The binder, an antibody Fv, covers a largely hydrophobic helix on a polyketide cyclase from Micromonosporaceae, together with the tryptophan-bearing loop that leads into it and a neighbouring glycine-rich turn between strands.

Target sequence: MTTAFIPAFTTSAIVERPAPEVWARLTDWPAAPAWMPGVDSVRVEGERLTFRARGRERTGRVEVVEPGRTVVLHSAQGGVSAAYTYTCEPDGDRTRVALTADCRAGGVWRPFGGLLRAAIRRADGGQLAAFKQVVEAG

Starting design: VH: QVQLVQSGAEVKKPGASVKVSCKASGYTFTDYYMHWVRQAPGQRLEWMGDIDDDSDDTGYNQKFKGRVTITRDTSASTAYMELSSLRSEDTAVYYCARNSDDAIDSWGQGTLVTVSS VL: DIVMTQSPLSLPVTPGEPASISCRSRQSLVYAGGLTILAWYLQKPGQSPQLLIYKVSDRASGVPDRFSGSGSGTDFTLKISRVEAEDVGVYYCFQVLEYTATFGGGTKLEIK

The predicted pose of the binder on its target:
Amino acid sequence: MTTAFIPAFTTSAIVERPAPEVWARLTDWPAAPAWMPGVDSVRVEGERLTFRARGRERTGRVEVVEPGRTVVLHSAQGGVSAAYTYTCEPDGDRTRVALTADCRAGGVWRPFGGLLRAAIRRADGGQLAAFKQVVEAG
Amino acid sequence: QVQLVQSGAEVKKPGASVKVSCKASGYTFTDYYMHWVRQAPGQRLEWMGDIDDDSDDTGYNQKFKGRVTITRDTSASTAYMELSSLRSEDTAVYYCARNSDDAIDSWGQGTLVTVSS
Amino acid sequence: DIVMTQSPLSLPVTPGEPASISCRSRQSLVYAGGLTILAWYLQKPGQSPQLLIYKVSDRASGVPDRFSGSGSGTDFTLKISRVEAEDVGVYYCFQVLEYTATFGGGTKLEIK
């Protein structure tokens, strides 16, 4: 009866910077458009984020599961829910960053879950590679 | 070859119920959703609801809530739509339609339901 | 619910000439990941609807290449490069967004 969250993608990258620096850059959400393709701006109000992309605004919610280690970005729009889980794991003076994007299609979207997962993967599957480049450049 | 064959035309009185069947062949019935769509004479197509033929999870257009029930029998590869408390404005052709991975791509031949006193 | 407005309501066309049918929404139909569920159907006289175009511009199997779909956001178009007699019927756009799926009001294509 209840639809489950199903992975759209999982990626990881080694960032050549110490974990505290990587975490600070990752959670600096107003700077996220530099590594989130298609996002023009991000505004932060407590745990709420407002994204502007392609002429539309969307809201999300940030949940810090473990400071310095794990943060989840939640979004919901109509019958679709998504959760982006980022983890930072220290590796000496480098950091292993992982991203899992999960989604749940409900309501009238239920027949289109495969299309939805593919679209999310195409839009966001390159985020960590872009993040690595941005962080390591400066 | 995907085929959706619906039960025959029905004439009903106001207040009655009608149950339309849709027998599927040419594909694995439980792999896809089934939709029900109606069309009153001279009017646009109107989505009524859908069912996951695997899990029997359903979704309904709020316009019909409380009056429409969508079910299926996987052993018979058959979906059903039942509309209760019929009114004259329910006179329409009722279609079943399969949702592929990408779109609603196959339609039954339609079942005329006429509601008259 | 999202209202889909089609124009024109009736479209008389001389065989061999192009036709263009518009479908418009008040809200953008672009959803998560850039996904847009927008389809076009043809209902020929006395027949069930048949799929022509899905995902805005993808042609369904067996549909002639004279049919094309385009558009984004709130405005979508179905074009027929050269109308043939077999193209007569009513054309409907169809969308999925939020909590319901809706059809446009239809455009009746007729041969002059």

All structures and binding effects here are computed, not measured. Binder residues are marked HC (heavy chain) or LC (light chain) and numbered sequentially along each chain; unmarked residues belong to the target. The starting design is the first lead.

## Round 1: CDR-H3 and CDR-L1

HC Asp101 to Trp and HC Asp102 to Thr replace residues that graze Phe112 and Leu115, while LC Gly33 to Met sits beside the helix at Ala119 and Ile120. Together they are predicted to weaken binding. The tryptophan packs against Gly114 and Leu115, and the methionine against Ala119 and Ile120, so extra hydrophobic contact does not guarantee a gain.

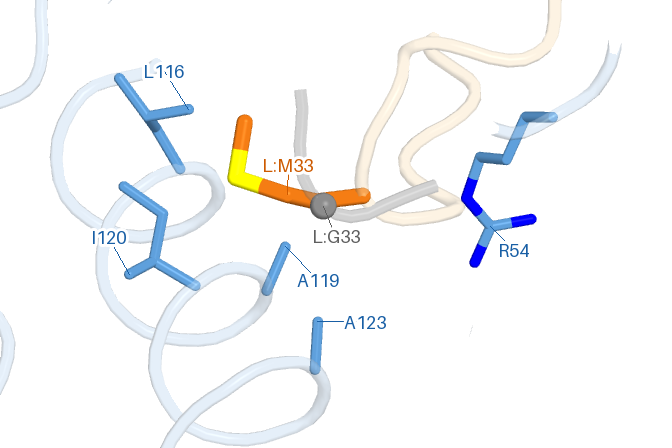
LC Gly33 to Met near Ala119 and Ile120, with the old residue gray, the new one orange and the target blue. Here and below, any dashes link polar atoms that lie close in one sampled model; the text goes by what most predictions agree on, which may be fewer bonds.

## Round 2: CDR-H2

HC Asp50 to Thr changes a salt-bridge partner of Arg110. Predicted binding weakens. Threonine finds no lasting contact, probably because a short, neutral side chain cannot replace the charge pairing.

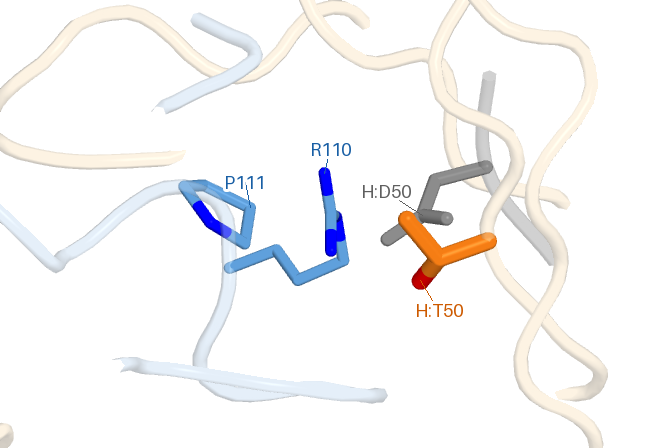
HC Asp50 to Thr beside Arg110 and Pro111.

## Round 3: CDR-H2 and both CDR3 loops

HC Gly59, just touching Arg110, becomes Leu; HC Asn99, against Pro111 and Phe112, becomes Tyr; and LC Tyr99, on Gly78, becomes Phe. The combination is predicted to weaken binding greatly, and the complex cannot be placed reliably. Crowding by the larger HC residues is one possible cause.

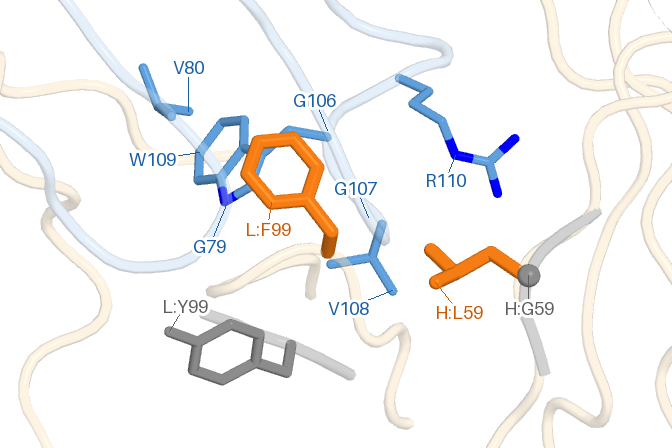
LC Tyr99 to Phe and HC Gly59 to Leu near Gly79, Val108 and Arg110, overlaid on the earlier pose.

## Round 4: CDR-L1 and CDR-L3

LC Tyr31 to Thr replaces a ring that lies against Gln77, Val80 and Trp109 and hydrogen-bonds to the turn's backbone. LC Glu98 to Val, LC Tyr99 to Ser and LC Thr100 to Gln alter the stretch facing Gly78 and Val108. Predicted binding falls steeply. No dependable pose emerges, leaving the cause unresolved.

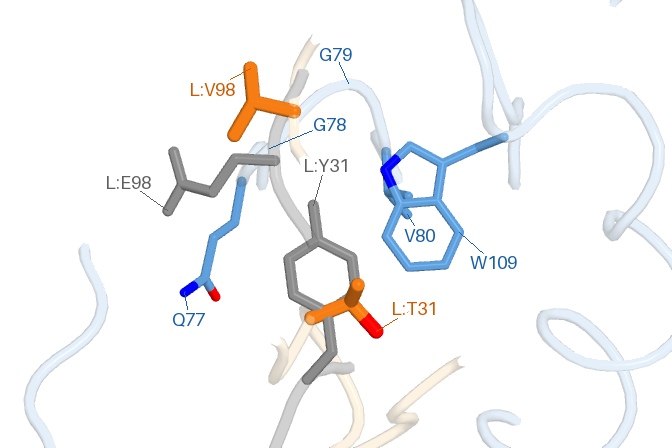
LC Tyr31 to Thr and LC Glu98 to Val near Gln77, Gly78 and Trp109.

## Round 5: Around the tryptophan loop

HC Tyr33, resting on Arg110 and Pro111, becomes Phe. HC Ala103 to Asp, LC Leu97 to Tyr and LC Thr100 to Pro change residues that brush Phe112, Trp109 and Val108, respectively. The set is predicted to weaken binding sharply. LC Tyr97 gains a backbone hydrogen bond with Trp109, but LC Val96 stops packing there and LC Tyr99 leaves Gly78, suggesting that CDR-L3 sits differently.

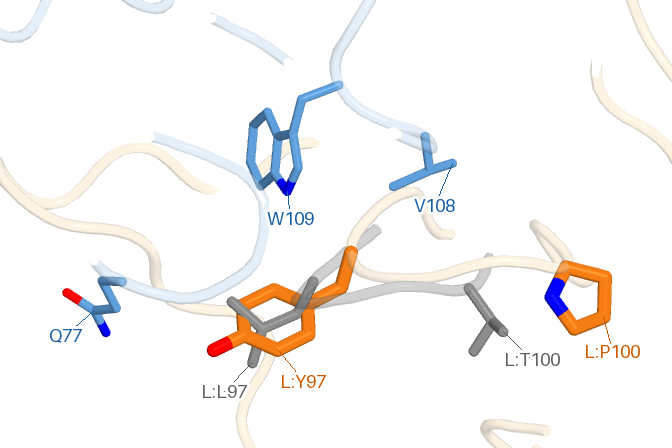
LC Leu97 to Tyr and LC Thr100 to Pro near Gln77, Val108 and Trp109.

## Round 6: Along the helix

LC Leu35, against Trp109, Leu115 and Leu116, becomes Ile. LC Gly33 to Asp and LC Leu97 to Ser alter light contacts with the helix and Trp109, while HC Asp105 to Ile lies outside the interface. The prediction is weaker binding. LC Asp33 pairs with Arg58 but approaches Asp124, and repulsion may offset the bridge. LC Tyr31 and LC Val96 also lose packing.

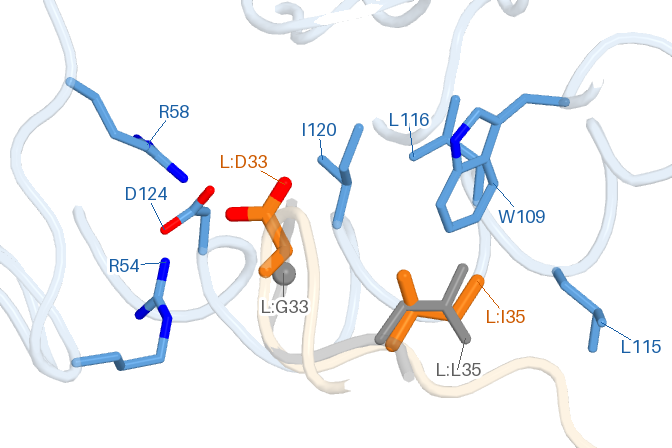
LC Leu35 to Ile and LC Gly33 to Asp near Arg58, Leu115 and Asp124.

## Round 7: CDR-L1 and CDR-L3

LC Tyr31 to Thr, at the turn, joins LC Ala32 to Leu near Leu116 and Ala119, LC Tyr99 to Trp on Gly78, and LC Val96 to Tyr against Val108, Trp109 and Phe112. These are predicted to weaken binding severely, leaving no trustworthy pose. A ring may not fit the valine's enclosed site, though this is not tested alone.

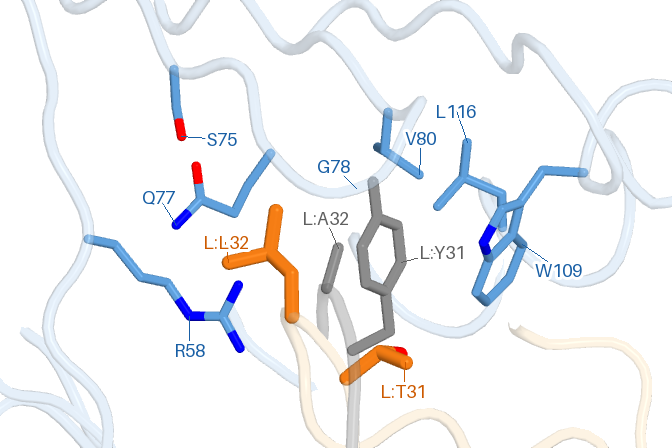
LC Tyr31 to Thr and LC Ala32 to Leu near Gln77, Trp109 and Leu116.

## Round 8: CDR-H2

HC Gly59 to Thr adds a side chain where Arg110 is only grazed. Predicted binding is about the same, and the lead stands. Threonine packs against Gly107 and hydrogen-bonds to Arg110, but an exposed bond may merely replace one with water.

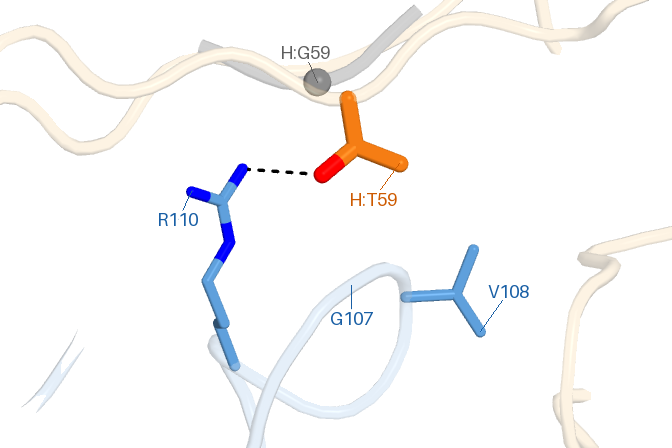
HC Gly59 to Thr beside Gly107 and Arg110.

## Round 9: CDR-L3

LC Tyr99 to Phe removes the hydroxyl from the ring on Gly78. This leaves predicted binding essentially unchanged and is not kept. Phenylalanine covers Gly78 and Gly79, so the hydroxyl seems dispensable, and round 3's loss probably involves its HC substitutions.

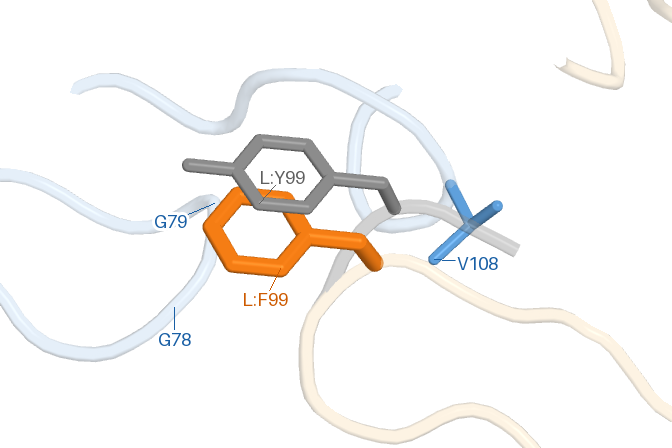
LC Tyr99 to Phe beside Gly78 and Gly79.

## Round 10: Three loops

HC Tyr33 to Phe, on Arg110 and Pro111, accompanies LC Ala32 to Ile and LC Leu97 to Tyr, which replace faint contacts with the helix and Trp109. The trio is predicted to strengthen binding and becomes the current lead. LC Ile32 packs against Ala119, Ile120 and Ala123, LC Tyr97 hydrogen-bonds to Arg56, and HC Phe33 keeps the old contacts. Isoleucine plausibly suits this nonpolar patch, but the credit is shared.

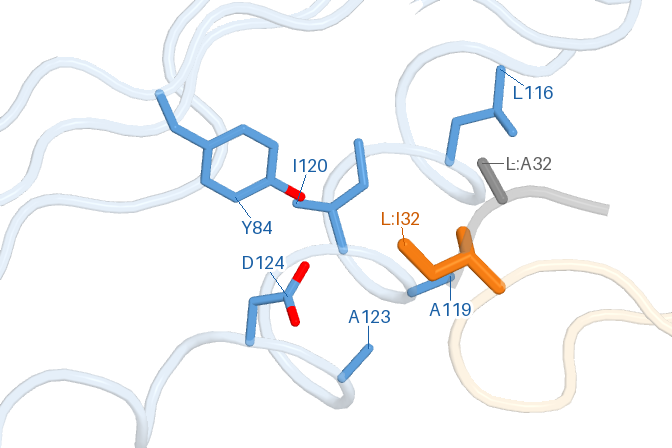
LC Ala32 to Ile beside Ala119, Ile120 and Ala123.

## Round 11: CDR-H3 and CDR-L1

HC Asn99 to Ile, on Pro111 and Phe112, comes with HC Asp102 to Gly near Leu115. LC Ile32, on the helix, becomes Tyr, and LC Gly33, now backbone-bonded to Arg122, becomes Asp. They are predicted to weaken binding. LC Tyr32 loses the packing on Ala123, and LC Asp33 trades Arg122 for a salt bridge with Arg54. Glycine's flexibility may matter here.

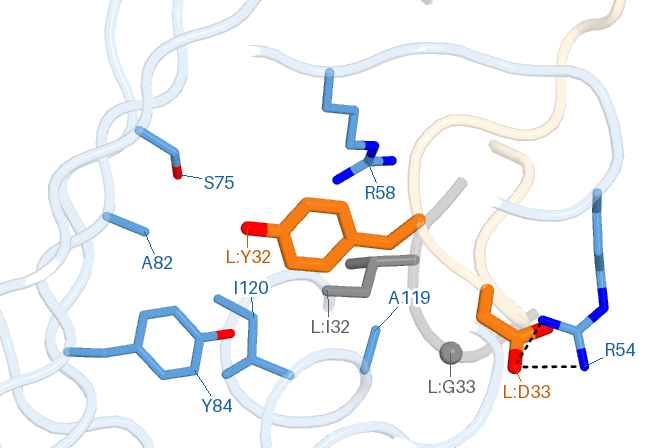
LC Ile32 to Tyr and LC Gly33 to Asp near Arg54, Ala119 and Ile120.

## Round 12: CDR-L1

LC Leu35 to Tyr enlarges a residue seated on Leu115, Leu116 and Ala119. Alone, it is predicted to weaken binding drastically. Tyrosine keeps those neighbours and adds Trp109, so the contacts do not explain the loss; a rigid ring with a polar tip may fit poorly.

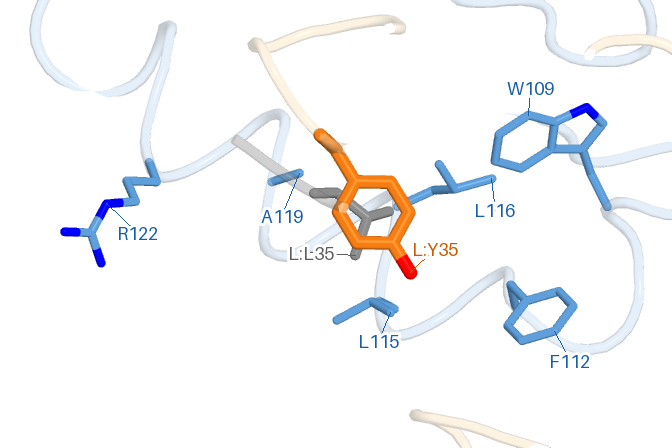
LC Leu35 to Tyr among Trp109, Leu115, Leu116 and Ala119.

## Round 13: Three loops

HC Phe33, on Arg110 and Pro111, reverts to Tyr. LC Ile32 to Tyr on the helix, LC Val96 to Ile against Trp109 and its neighbours, and LC Tyr99 to Asp on Gly78 complete the set. Little change in binding is predicted, so the lead stays. LC Tyr32 hydrogen-bonds to Asp124, LC Ile96 preserves the valine's contacts, and LC Asp99 only skims the target. Each may be tolerated, or their effects may cancel.

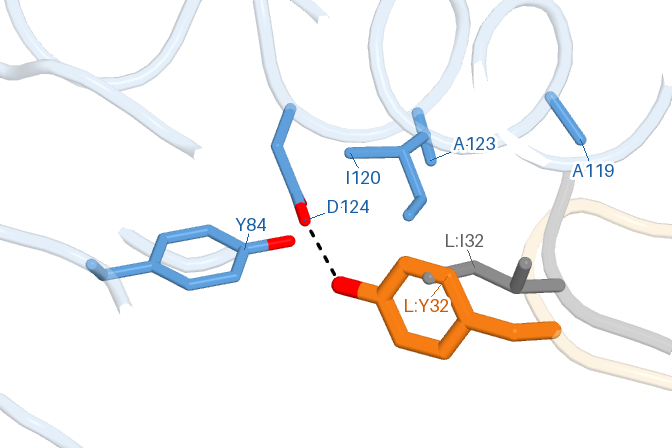
LC Ile32 to Tyr beside Ile120 and Asp124.

## Round 14: CDR-H1 and both CDR3 loops

HC Phe33 to Tyr, on Arg110 and Pro111, joins HC Ser100 to Glu and HC Ala103 to Val, where Pro111 and Phe112 are lightly touched. LC Tyr97, bonded to Arg56, becomes Met. A large weakening of binding is predicted. HC Glu100 makes no stable contact, methionine cannot keep the Arg56 bond, and LC Glu98 loses its backbone bond with Trp109. Looser anchoring of CDR-L3 may contribute.

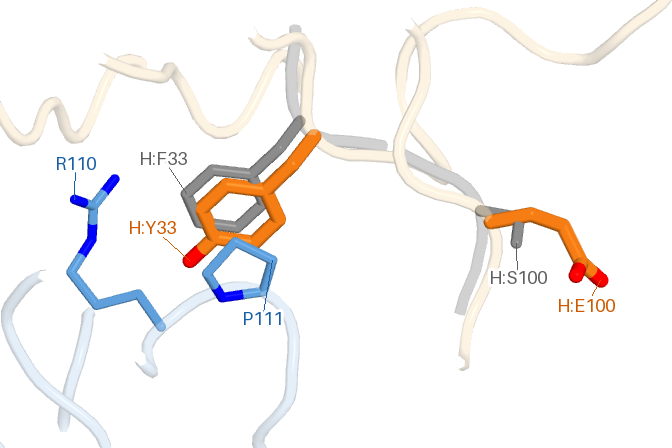
HC Phe33 to Tyr and HC Ser100 to Glu near Arg110 and Pro111.

## Round 15: CDR-L1 and both CDR3 loops

HC Asp102 to Asn and HC Ala103 to Asp shift a charge near Phe112. LC Tyr31 to Ala removes the ring touching Gln77, Val80, Trp109 and Leu116, and LC Tyr99 to Asp removes the one on Gly78. Predicted binding strengthens, and all four enter the current lead. LC Ala31 still packs against Trp109, while LC Ser28 and LC Val30 engage Arg56 and LC Ile32 reaches Ala76. Less bulk may let CDR-L1 approach the strands, although threonine at LC position 31 fared poorly in other combinations.

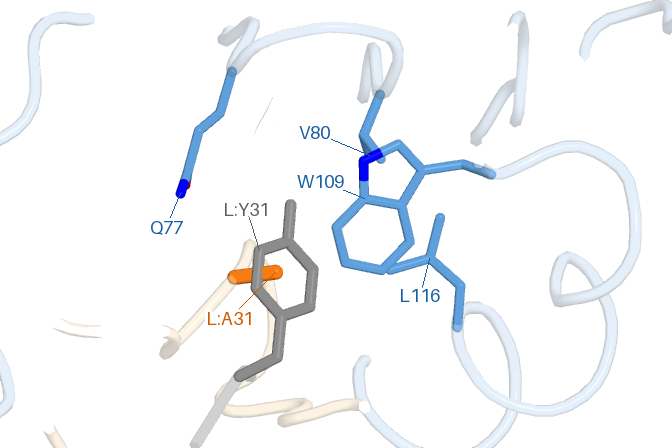
LC Tyr31 to Ala near Gln77, Val80, Trp109 and Leu116.

## Round 16: CDR-L3

LC Thr100 to Pro changes a residue that grazes Val108. It is predicted to strengthen binding and is carried forward. Proline itself adds no packing, but LC Ile32 gains Ser81 and a backbone bond with Gln77, and LC Leu35 regains Trp109, while backbone bonds with Arg56 and Trp109 are lost elsewhere. Proline probably acts through loop shape, and given round 5, its value may depend on context.

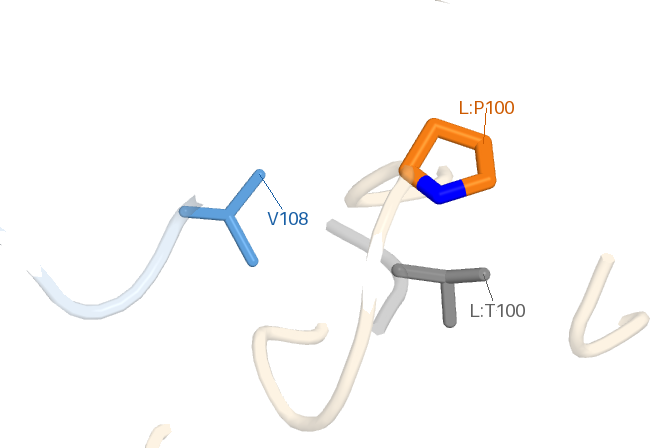
LC Thr100 to Pro beside Val108.

## Round 17: CDR-L1 and both CDR3 loops

HC Asn102, near Phe112 and Leu115, and LC Ala31, on Trp109, both become Gly. LC Ile32, now nestled between Ile120 and the strands from Ser75 to Ala82, becomes Leu, as does LC Tyr97, which lies along Gln77 to Gly79. The set is predicted to weaken binding heavily. LC Gly31 leaves Trp109, LC Leu32 loses Ile120 and much of the strand surface, and LC Leu97 loses the turn. Poorer shape matching is the likely cause.

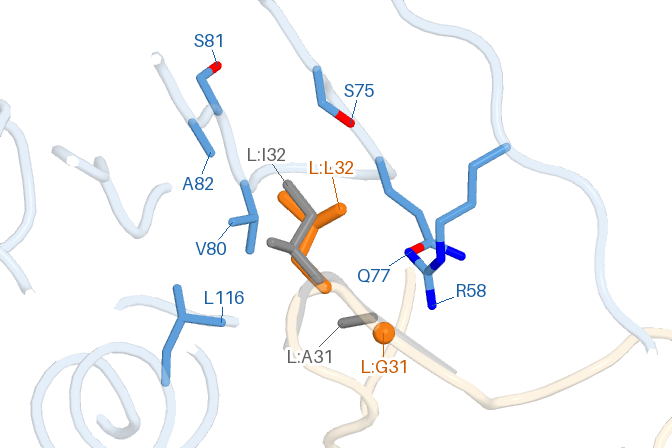
LC Ile32 to Leu and LC Ala31 to Gly near Arg58, Gln77 and Val80.

## What the target favors

The best design is the round 16 lead, which combines the substitutions of rounds 10, 15 and 16. It is predicted to bind far more strongly than the start, with a confidently modelled interface.

Final design: VH: QVQLVQSGAEVKKPGASVKVSCKASGYTFTDYFMHWVRQAPGQRLEWMGDIDDDSDDTGYNQKFKGRVTITRDTSASTAYMELSSLRSEDTAVYYCARNSDNDIDSWGQGTLVTVSS VL: DIVMTQSPLSLPVTPGEPASISCRSRQSLVAIGGLTILAWYLQKPGQSPQLLIYKVSDRASGVPDRFSGSGSGTDFTLKISRVEAEDVGVYYCFQVYEDPATFGGGTKLEIK

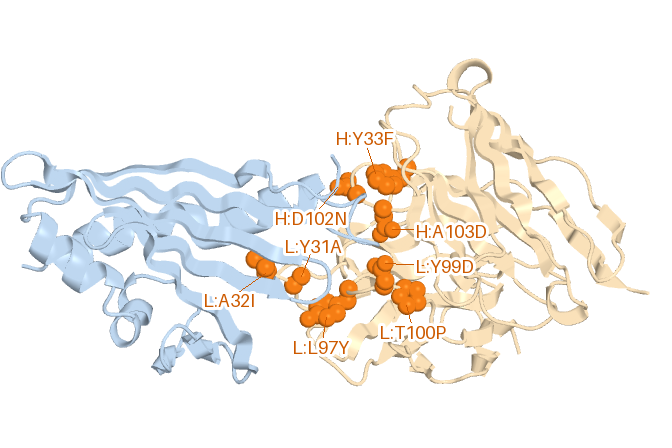
The final complex, with the target pale blue, the binder pale orange and changed side chains as orange spheres.

The predictions favor aliphatic side chains on the hydrophobic surface: LC Leu35 on the helix, and LC Ile37 and LC Val96 against Trp109 and Phe112. Arg110 is best met by acidic HC Asp50 and a ring at HC position 33, with HC Trp47 on Val108. At the strands and turn, the favored combination is small LC Ala31, branched LC Ile32 and aromatic LC Tyr97, supported by LC Pro100.

The clearest substitutions to avoid are tyrosine at LC position 35 and removal of the charge at HC position 50. Replacing LC Gly33 or putting rings at HC position 99 or LC position 96 also looks unfavorable, though only in combinations. Overall, the predictions reward fit and loop shape more than added contacts.